# Mutating a minibinder against a LysR substrate-binding protein

The target was a LysR substrate-binding domain-containing protein from Burkholderiaceae.

Target sequence, possibly a single domain: MEGVLDAAIVTESPYTLPQNVQWTELYTEPMILIYPAAKMKASASTKELSNSLPFIRFERNTWTGHLVDQTIRASKLTIKEGMELNSVEAIIELVRQGLGYSIVPKLANIAWEKDRQLNISELPGRTIYRKVGLLERRKHSRQNITQEIKKYFLEQITHKEKPPRRVV

Starting binder sequence: MKPDALLVIDFKSSSDGDDVVKVGAFTFNGVKVLIFKNKSKNELIVFAGRNPYRIPDDSDDPEEYARDYLRRRGYPVP

Predicted starting complex, target first:
């Protein structure tokens, strides 16, 4: 009853959308490996990480959590499960504090390379991307607003986020 | 599996087409900012680069309120 929305910015649905709904991709973010600089060298392998630290998991029953699972499988990681959280920012902070390592989308407005508490790297294999877009009903009274949002993202000539160097 | 929304934009699909208005747009350090006011919910919808925010707004100056919010989030907004 309160779930009727005109628009939302969401991760791409794994499901076929209803005919009265449209999704417009706005941007993509690579899935990346993050681990604490204080606990592990920047050259640490995925095997060293999994043996040394618990995995801090983004909530599994979400579309982003599904991408995390896909990334784990594609990277052939054996993980030791730790905490499960529903906030990428909270996961990043726990990793900074040395409580574990994780796989998260590379959020564009974080100054990753200036963060001396984190090591970041790409995962083995093909990079998996989170696609983020505007989900809206095809007919609604706010098309001028949602068109402005789509234009805003289109006019941002953002360089694709470069994956960090590979962890071996 | 459930959706994980980064921002829910709760526009009413009524004939009140003027309840959401653009209240500002600016650029700082190559970051574009776009600000809407949702009058019916008394909220701002703020885009700073790729980051969407939904902020309660009870100020007289919604654009300056959004600037202050972004400053508190660590954006070097003038």
């Amino acid at each position: 009853m309160e779930g009727v929305l005109d628009a939302a910015i969401v991760t791409e649905s794994p499901y076929t959308l209803p005919q009265n709904v449209q999704w417009t991709e706005l941007y993509t973010e690579p899935m990346i490996l993050i681990y604490p600089a204080a606990k592990m060298k920047a050259s640490a392998s995925t095997k060293e990480l999994s043996n040394s630290l618990p995995f801090i998991r983004f909530e599994r029953n979400t579309w982003t959590g599904h991408l995390v699972d896909q990334t784990i499988r594609a990277s052939k990681l054996t993980i030791k499960e730790g905490m499960e959280l529903n906030s990428v920012e909270a996961i990043i902070e726990l990793v900074r504090q040395g409580l574990g390592y994780s796989i998260v989308p590379k959020l564009a407005n974080i100054a990753w390379e200036k963060d001396r508490q984190l090591n970041i790297s790409e995962l083995p294999g093909r990079t998996i991307y989170r696609k983020v877009g505007l989900l809206e009903r095809r007919k609604h009274s706010r098309q001028n607003i949602t068109q402005e949002i789509k234009k805003y993202f289109l006019e941002q000539i953002t360089h694709k986020e470069k994956p960090p160097r590979r962890v071996v | 599996m459930k959706p994980d929304a980064l921002l829910v934009i709760d526009f009413k699909s009524s004939s009140d087409g003027d309840d959401v208005v653009k209240v500002g747009a600016f650029t700082f350090n190559g970051v574009k900012v776009l600000i809407f006011k949702n009058k019916s919910k008394n909220e701002l919808i703020v885009f700073a680069g790729r980051n969407p925010y939904r902020i309660p707004d009870d100020s007289d100056d919604p654009e300056e309120y959004a600037r202050d919010y972004l400053r508190r989030r660590g954006y070097p907004v003038p």

Every structure and outcome here came from computational prediction, and none was measured in an experiment.

Candidate 1. With L6P, D10R and F11W in the binder's first strand, computed binding went down against the starting design, which remained the reference. W11 reached more target residues than F11 had and formed backbone hydrogen bonds with target D6 and A7. However, binder residues 6 and 7 both lost their backbone bonds to target I9. Proline lacks an amide hydrogen, so L6P may have disrupted the strand pairing.

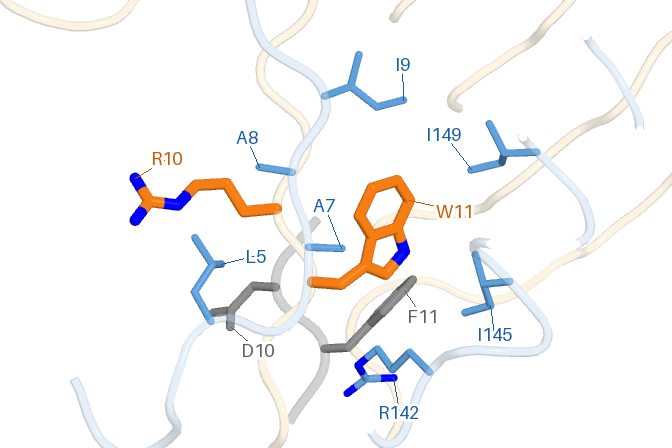
F11W and D10R near target L5, A7, R142 and I145, with old side chains gray, new ones orange and target residues blue. Here and below, any dashes link polar atoms that lie close in one sampled model; only those that persist from model to model count as bonds in the text.

Candidate 2. The loop mutation D19W was expected to reduce affinity and was dropped. The aspartate had formed a salt bridge with target R142, whereas tryptophan found no stable partner, suggesting that a charge pair had been given up for little return.

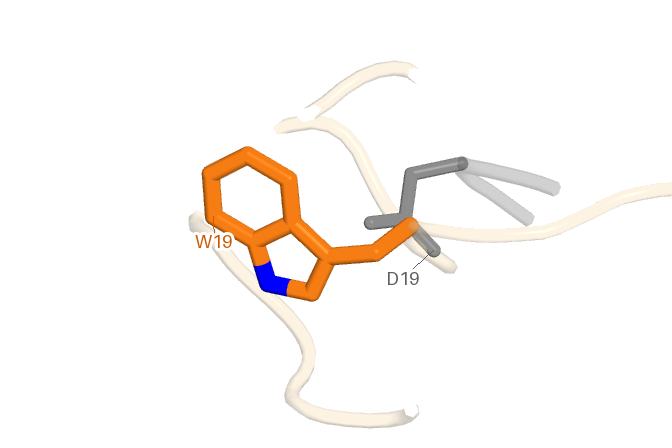
D19W, with the old binder overlaid on the new pose and no target residue near enough to draw.

Candidate 3. Combining L7M and D10R in the first strand with V20I in the second raised computed binding, making this the reference. D10 had rested against target L5, while R10 formed a salt bridge with target D6, a plausible but unisolated source of the gain. M7 kept the backbone bond to target I9, and I20 still touched target I145.

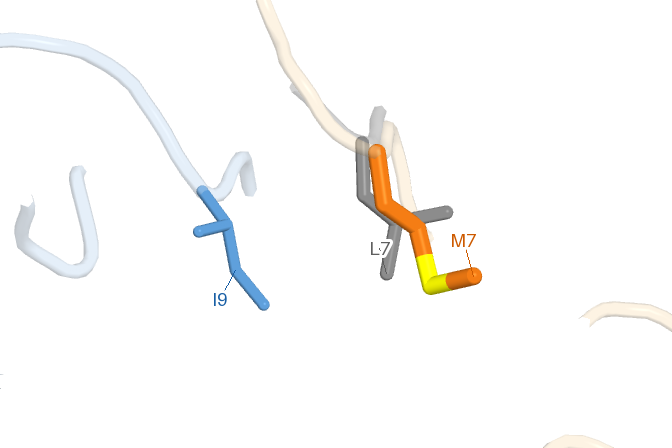
L7M beside target I9.

Candidate 4. F11W and K12L, both in the first strand, outperformed the reference in silico and were carried forward. F11 had lain against target L5, R142, I145 and T146; the larger ring met D6, A7, H140 and R142. L12 preserved a backbone bond to target R142. With D10R and F11W now each part of an improvement, L6P looked the likeliest liability in candidate 1.

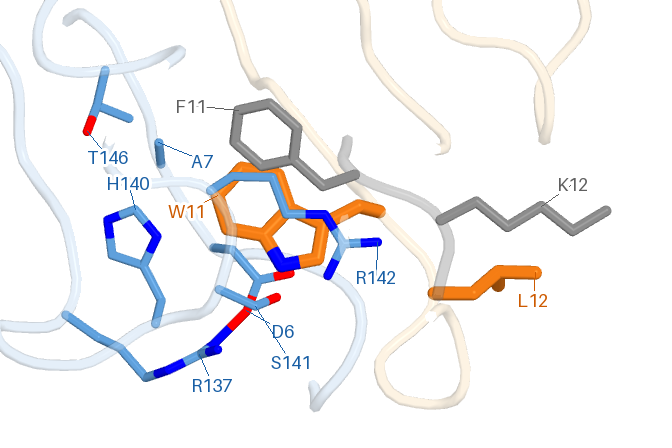
F11W and K12L among target D6, A7, H140 and R142.

Candidate 5. P3D, in the binder's N-terminal loop, lowered computed binding and was not kept. Aspartate still touched target W63, but binder M1 lost contacts with target P14, Y15 and N61. Proline's rigidity may have helped position the terminus.

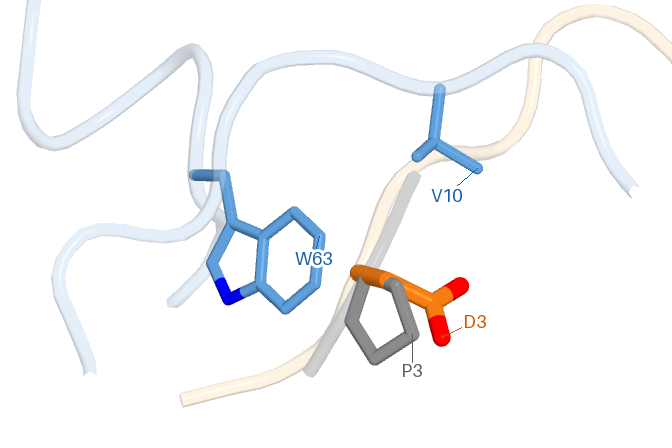
P3D beside target V10 and W63.

Candidate 6. Two loop mutations, D4N and G49L, together with F47Y in the fourth strand, underperformed heavily in silico and were discarded. The binder could not be placed reliably, so only the old contacts offered clues. D4 had hydrogen-bonded to the backbone of target W63 and T64, F47 had nestled among target I9, I149, Y152 and F153, and the G49 backbone had bonded to target Y152 and Q156. Losing a charge, burying a hydroxyl or crowding a loop could each have contributed.

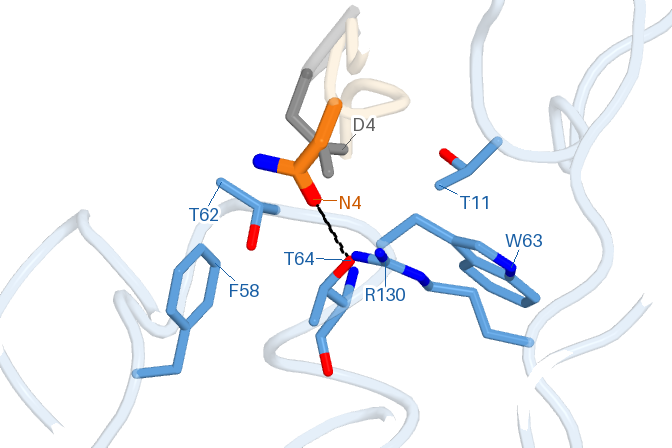
D4N near target T62, W63, T64 and R130.

Candidate 7. K32S in the third strand and R50L in a loop were expected to reduce affinity sharply, so the reference stood. K32 had lain along target Y152 and Q156, while R50 had touched target Y27, A108 and F153 and paired with E29. The new arrangement was uncertain, but both replacements were shorter, and leucine could not supply that salt bridge.

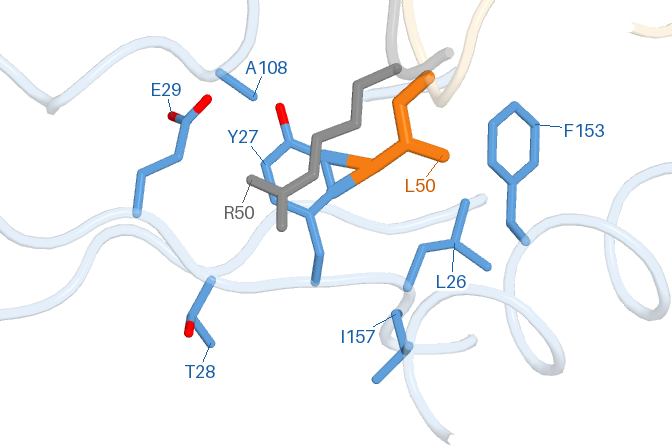
R50L near target Y27, E29, A108 and F153.

Candidate 8. With L12F in the first strand and A48Q in the fourth, computed binding fell steeply, and neither was retained. F12 added contact with target E2, and Q48 made a backbone bond to target Y152, which alanine had only grazed. Meanwhile, binder G49 lost its bond to target Q156, and R50 its salt bridge with target E29. Disturbing that loop may have mattered, though the contacts did not readily explain so large a fall.

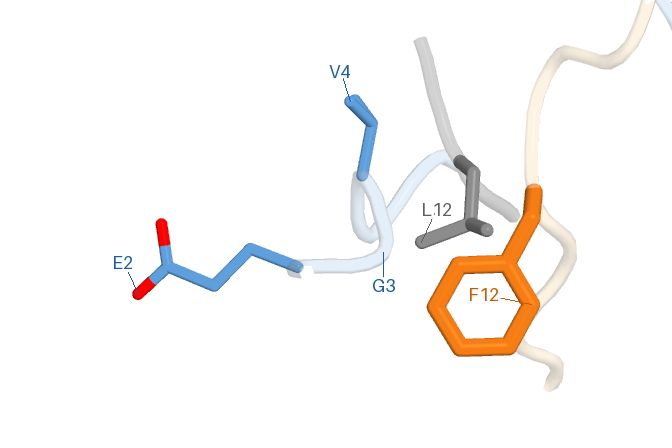
L12F beside target E2, G3 and V4.

Candidate 9. The strand mutations R10L and L34F, with the loop mutation G49N, greatly underperformed in silico and were set aside. In the reference, R10 only brushed target V4, while L34 and G49 both engaged target Y152. Larger side chains might have crowded that tyrosine, but no dependable complex emerged to show it.

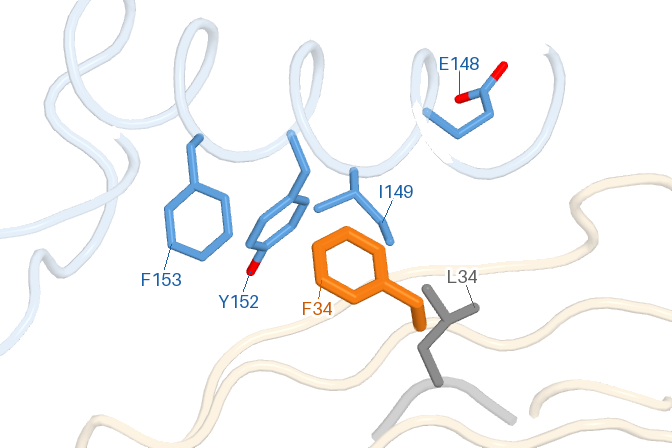
L34F near target E148, I149, Y152 and F153.

Candidate 10. I9K in the first strand and F36M in the third sent computed binding far down, leaving the reference unchanged. Binder I9 had paired with and leaned on target A7, and F36 had covered target I145, E148 and I149. The new placement was unresolved; a charge in this largely nonpolar region, or loss of the aromatic ring, could have been responsible.

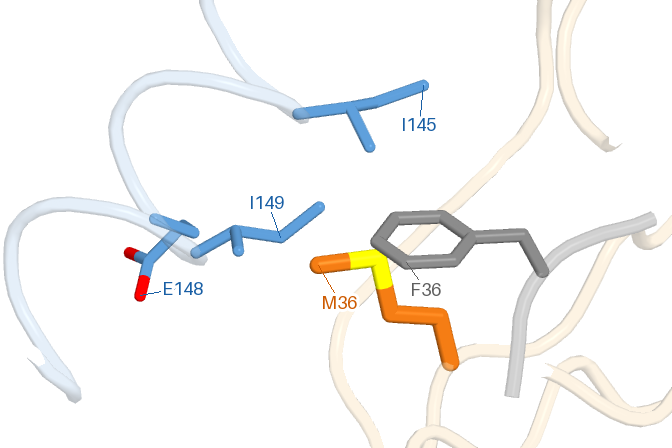
F36M beside target I145, E148 and I149.

Candidate 11. K2R in the N-terminal loop, with the strand mutations L6A and L34H, was expected to reduce affinity greatly and was rejected. K2 had formed a salt bridge with target E59, while L6 and L34 had touched target I9 and Y152, respectively. Arginine preserved the charge, so the lost leucines seemed likelier causes, although the predicted complex was too uncertain to tell.

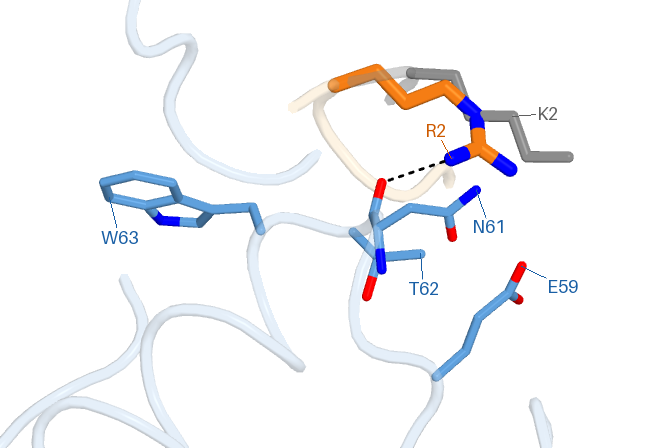
K2R near target E59, N61, T62 and W63.

Candidate 12. Pairing A5P, just before the first strand, with L34G in the third drove computed binding far below the reference, which stayed. A5 had only skimmed target A8, I9 and V10, and no trustworthy new contacts were available. Proline may have strained the entry to the strand, while glycine removed the side chain that had met target Y152.

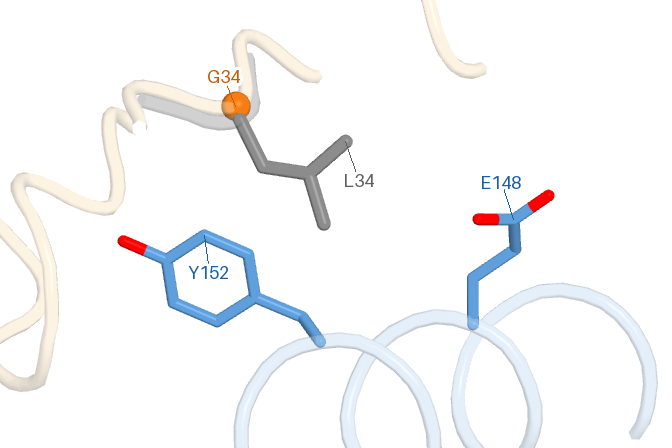
L34G overlaid on the earlier design's pose, beside target E148 and Y152.

Candidate 13. L6V and F47D, in the first and fourth strands, underperformed severely in silico and were abandoned. Both original residues had touched target I9, and F47 had also met target I149, Y152 and F153. The binder's new position was unclear, but burying a carboxylate in that hydrophobic patch seemed costlier than shortening a leucine.

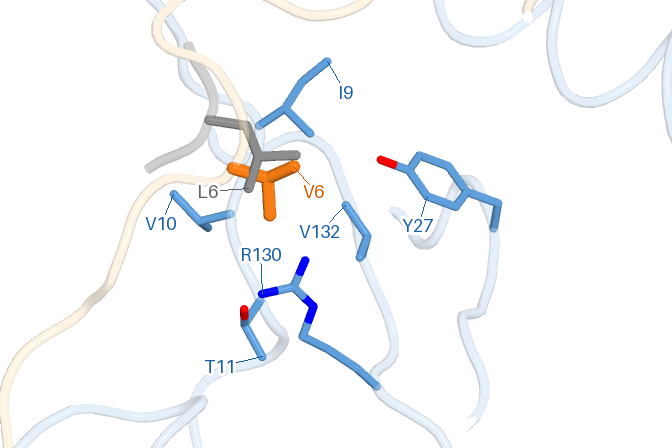
L6V near target I9, Y27, R130 and V132.

Candidate 14. The loop mutation G17P was expected to enhance affinity and gave the new reference. Like glycine, proline made only glancing contact with target S141 and R142. Elsewhere, R10 regained its salt bridge with target D6 and W11 paired with the backbone of target L5, while L12 and D19 lost their bonds to target R142. Proline probably acted indirectly, by restricting the loop's shape.

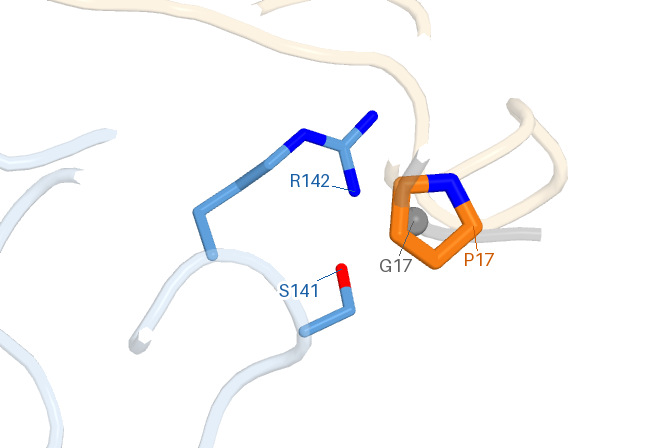
G17P beside target S141 and R142.

Candidate 15. I9H, in the first strand, lowered computed binding drastically and was not adopted. The isoleucine had bonded to the backbone of target A7 and pressed against target I145; histidine yielded no reliable arrangement. This single mutation, consistent with the candidate containing I9K, suggested that the position needed a nonpolar side chain.

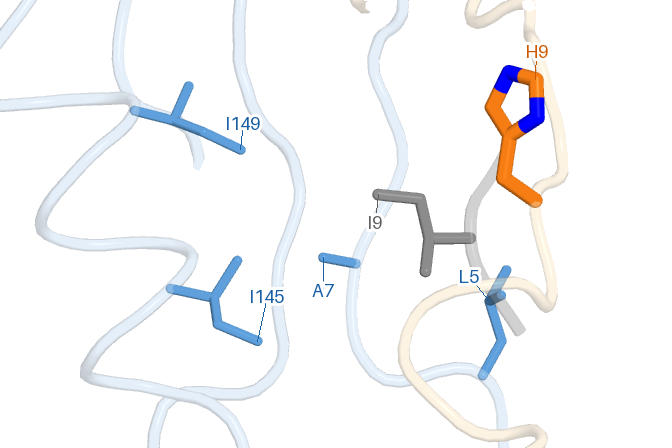
I9H near target L5, A7, I145 and I149.

The best design overall was candidate 14, which carried L7M, D10R, F11W, K12L, G17P and V20I. It far outperformed the start in silico, with a confidently predicted interface.

Final binder sequence: MKPDALMVIRWLSSSDPDDIVKVGAFTFNGVKVLIFKNKSKNELIVFAGRNPYRIPDDSDDPEEYARDYLRRRGYPVP

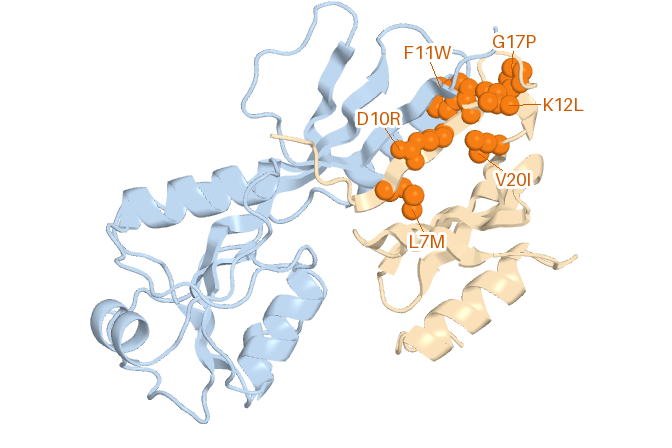
The final complex, with the target pale blue, the binder pale orange and side chains that differ from the start as orange spheres.

The predictions favored a binder whose first strand paired its backbone with target L5, A7 and I9. Along that strand, they favored leucine at 6, a nonpolar isoleucine at 9, arginine at 10 within reach of target D6, and tryptophan at 11. Proline suited binder loop positions 3 and 17, but appeared unsuitable at strand position 6.

They also favored keeping hydrophobic binder residues I20, L34, F36 and F47 against the target helix bearing I145, I149, Y152 and F153. Polar contacts flanked this patch: binder K2 with target E59, binder D4 with target W63 and T64, and binder R50 with target E29. Changes to avoid included polar or charged residues at binder positions 9 and 47, tryptophan at 19, and replacement of L34, G49 or R50. Only positions 3, 9, 17 and 19 were mutated alone, so the other preferences remained inferences from contacts and combined mutations.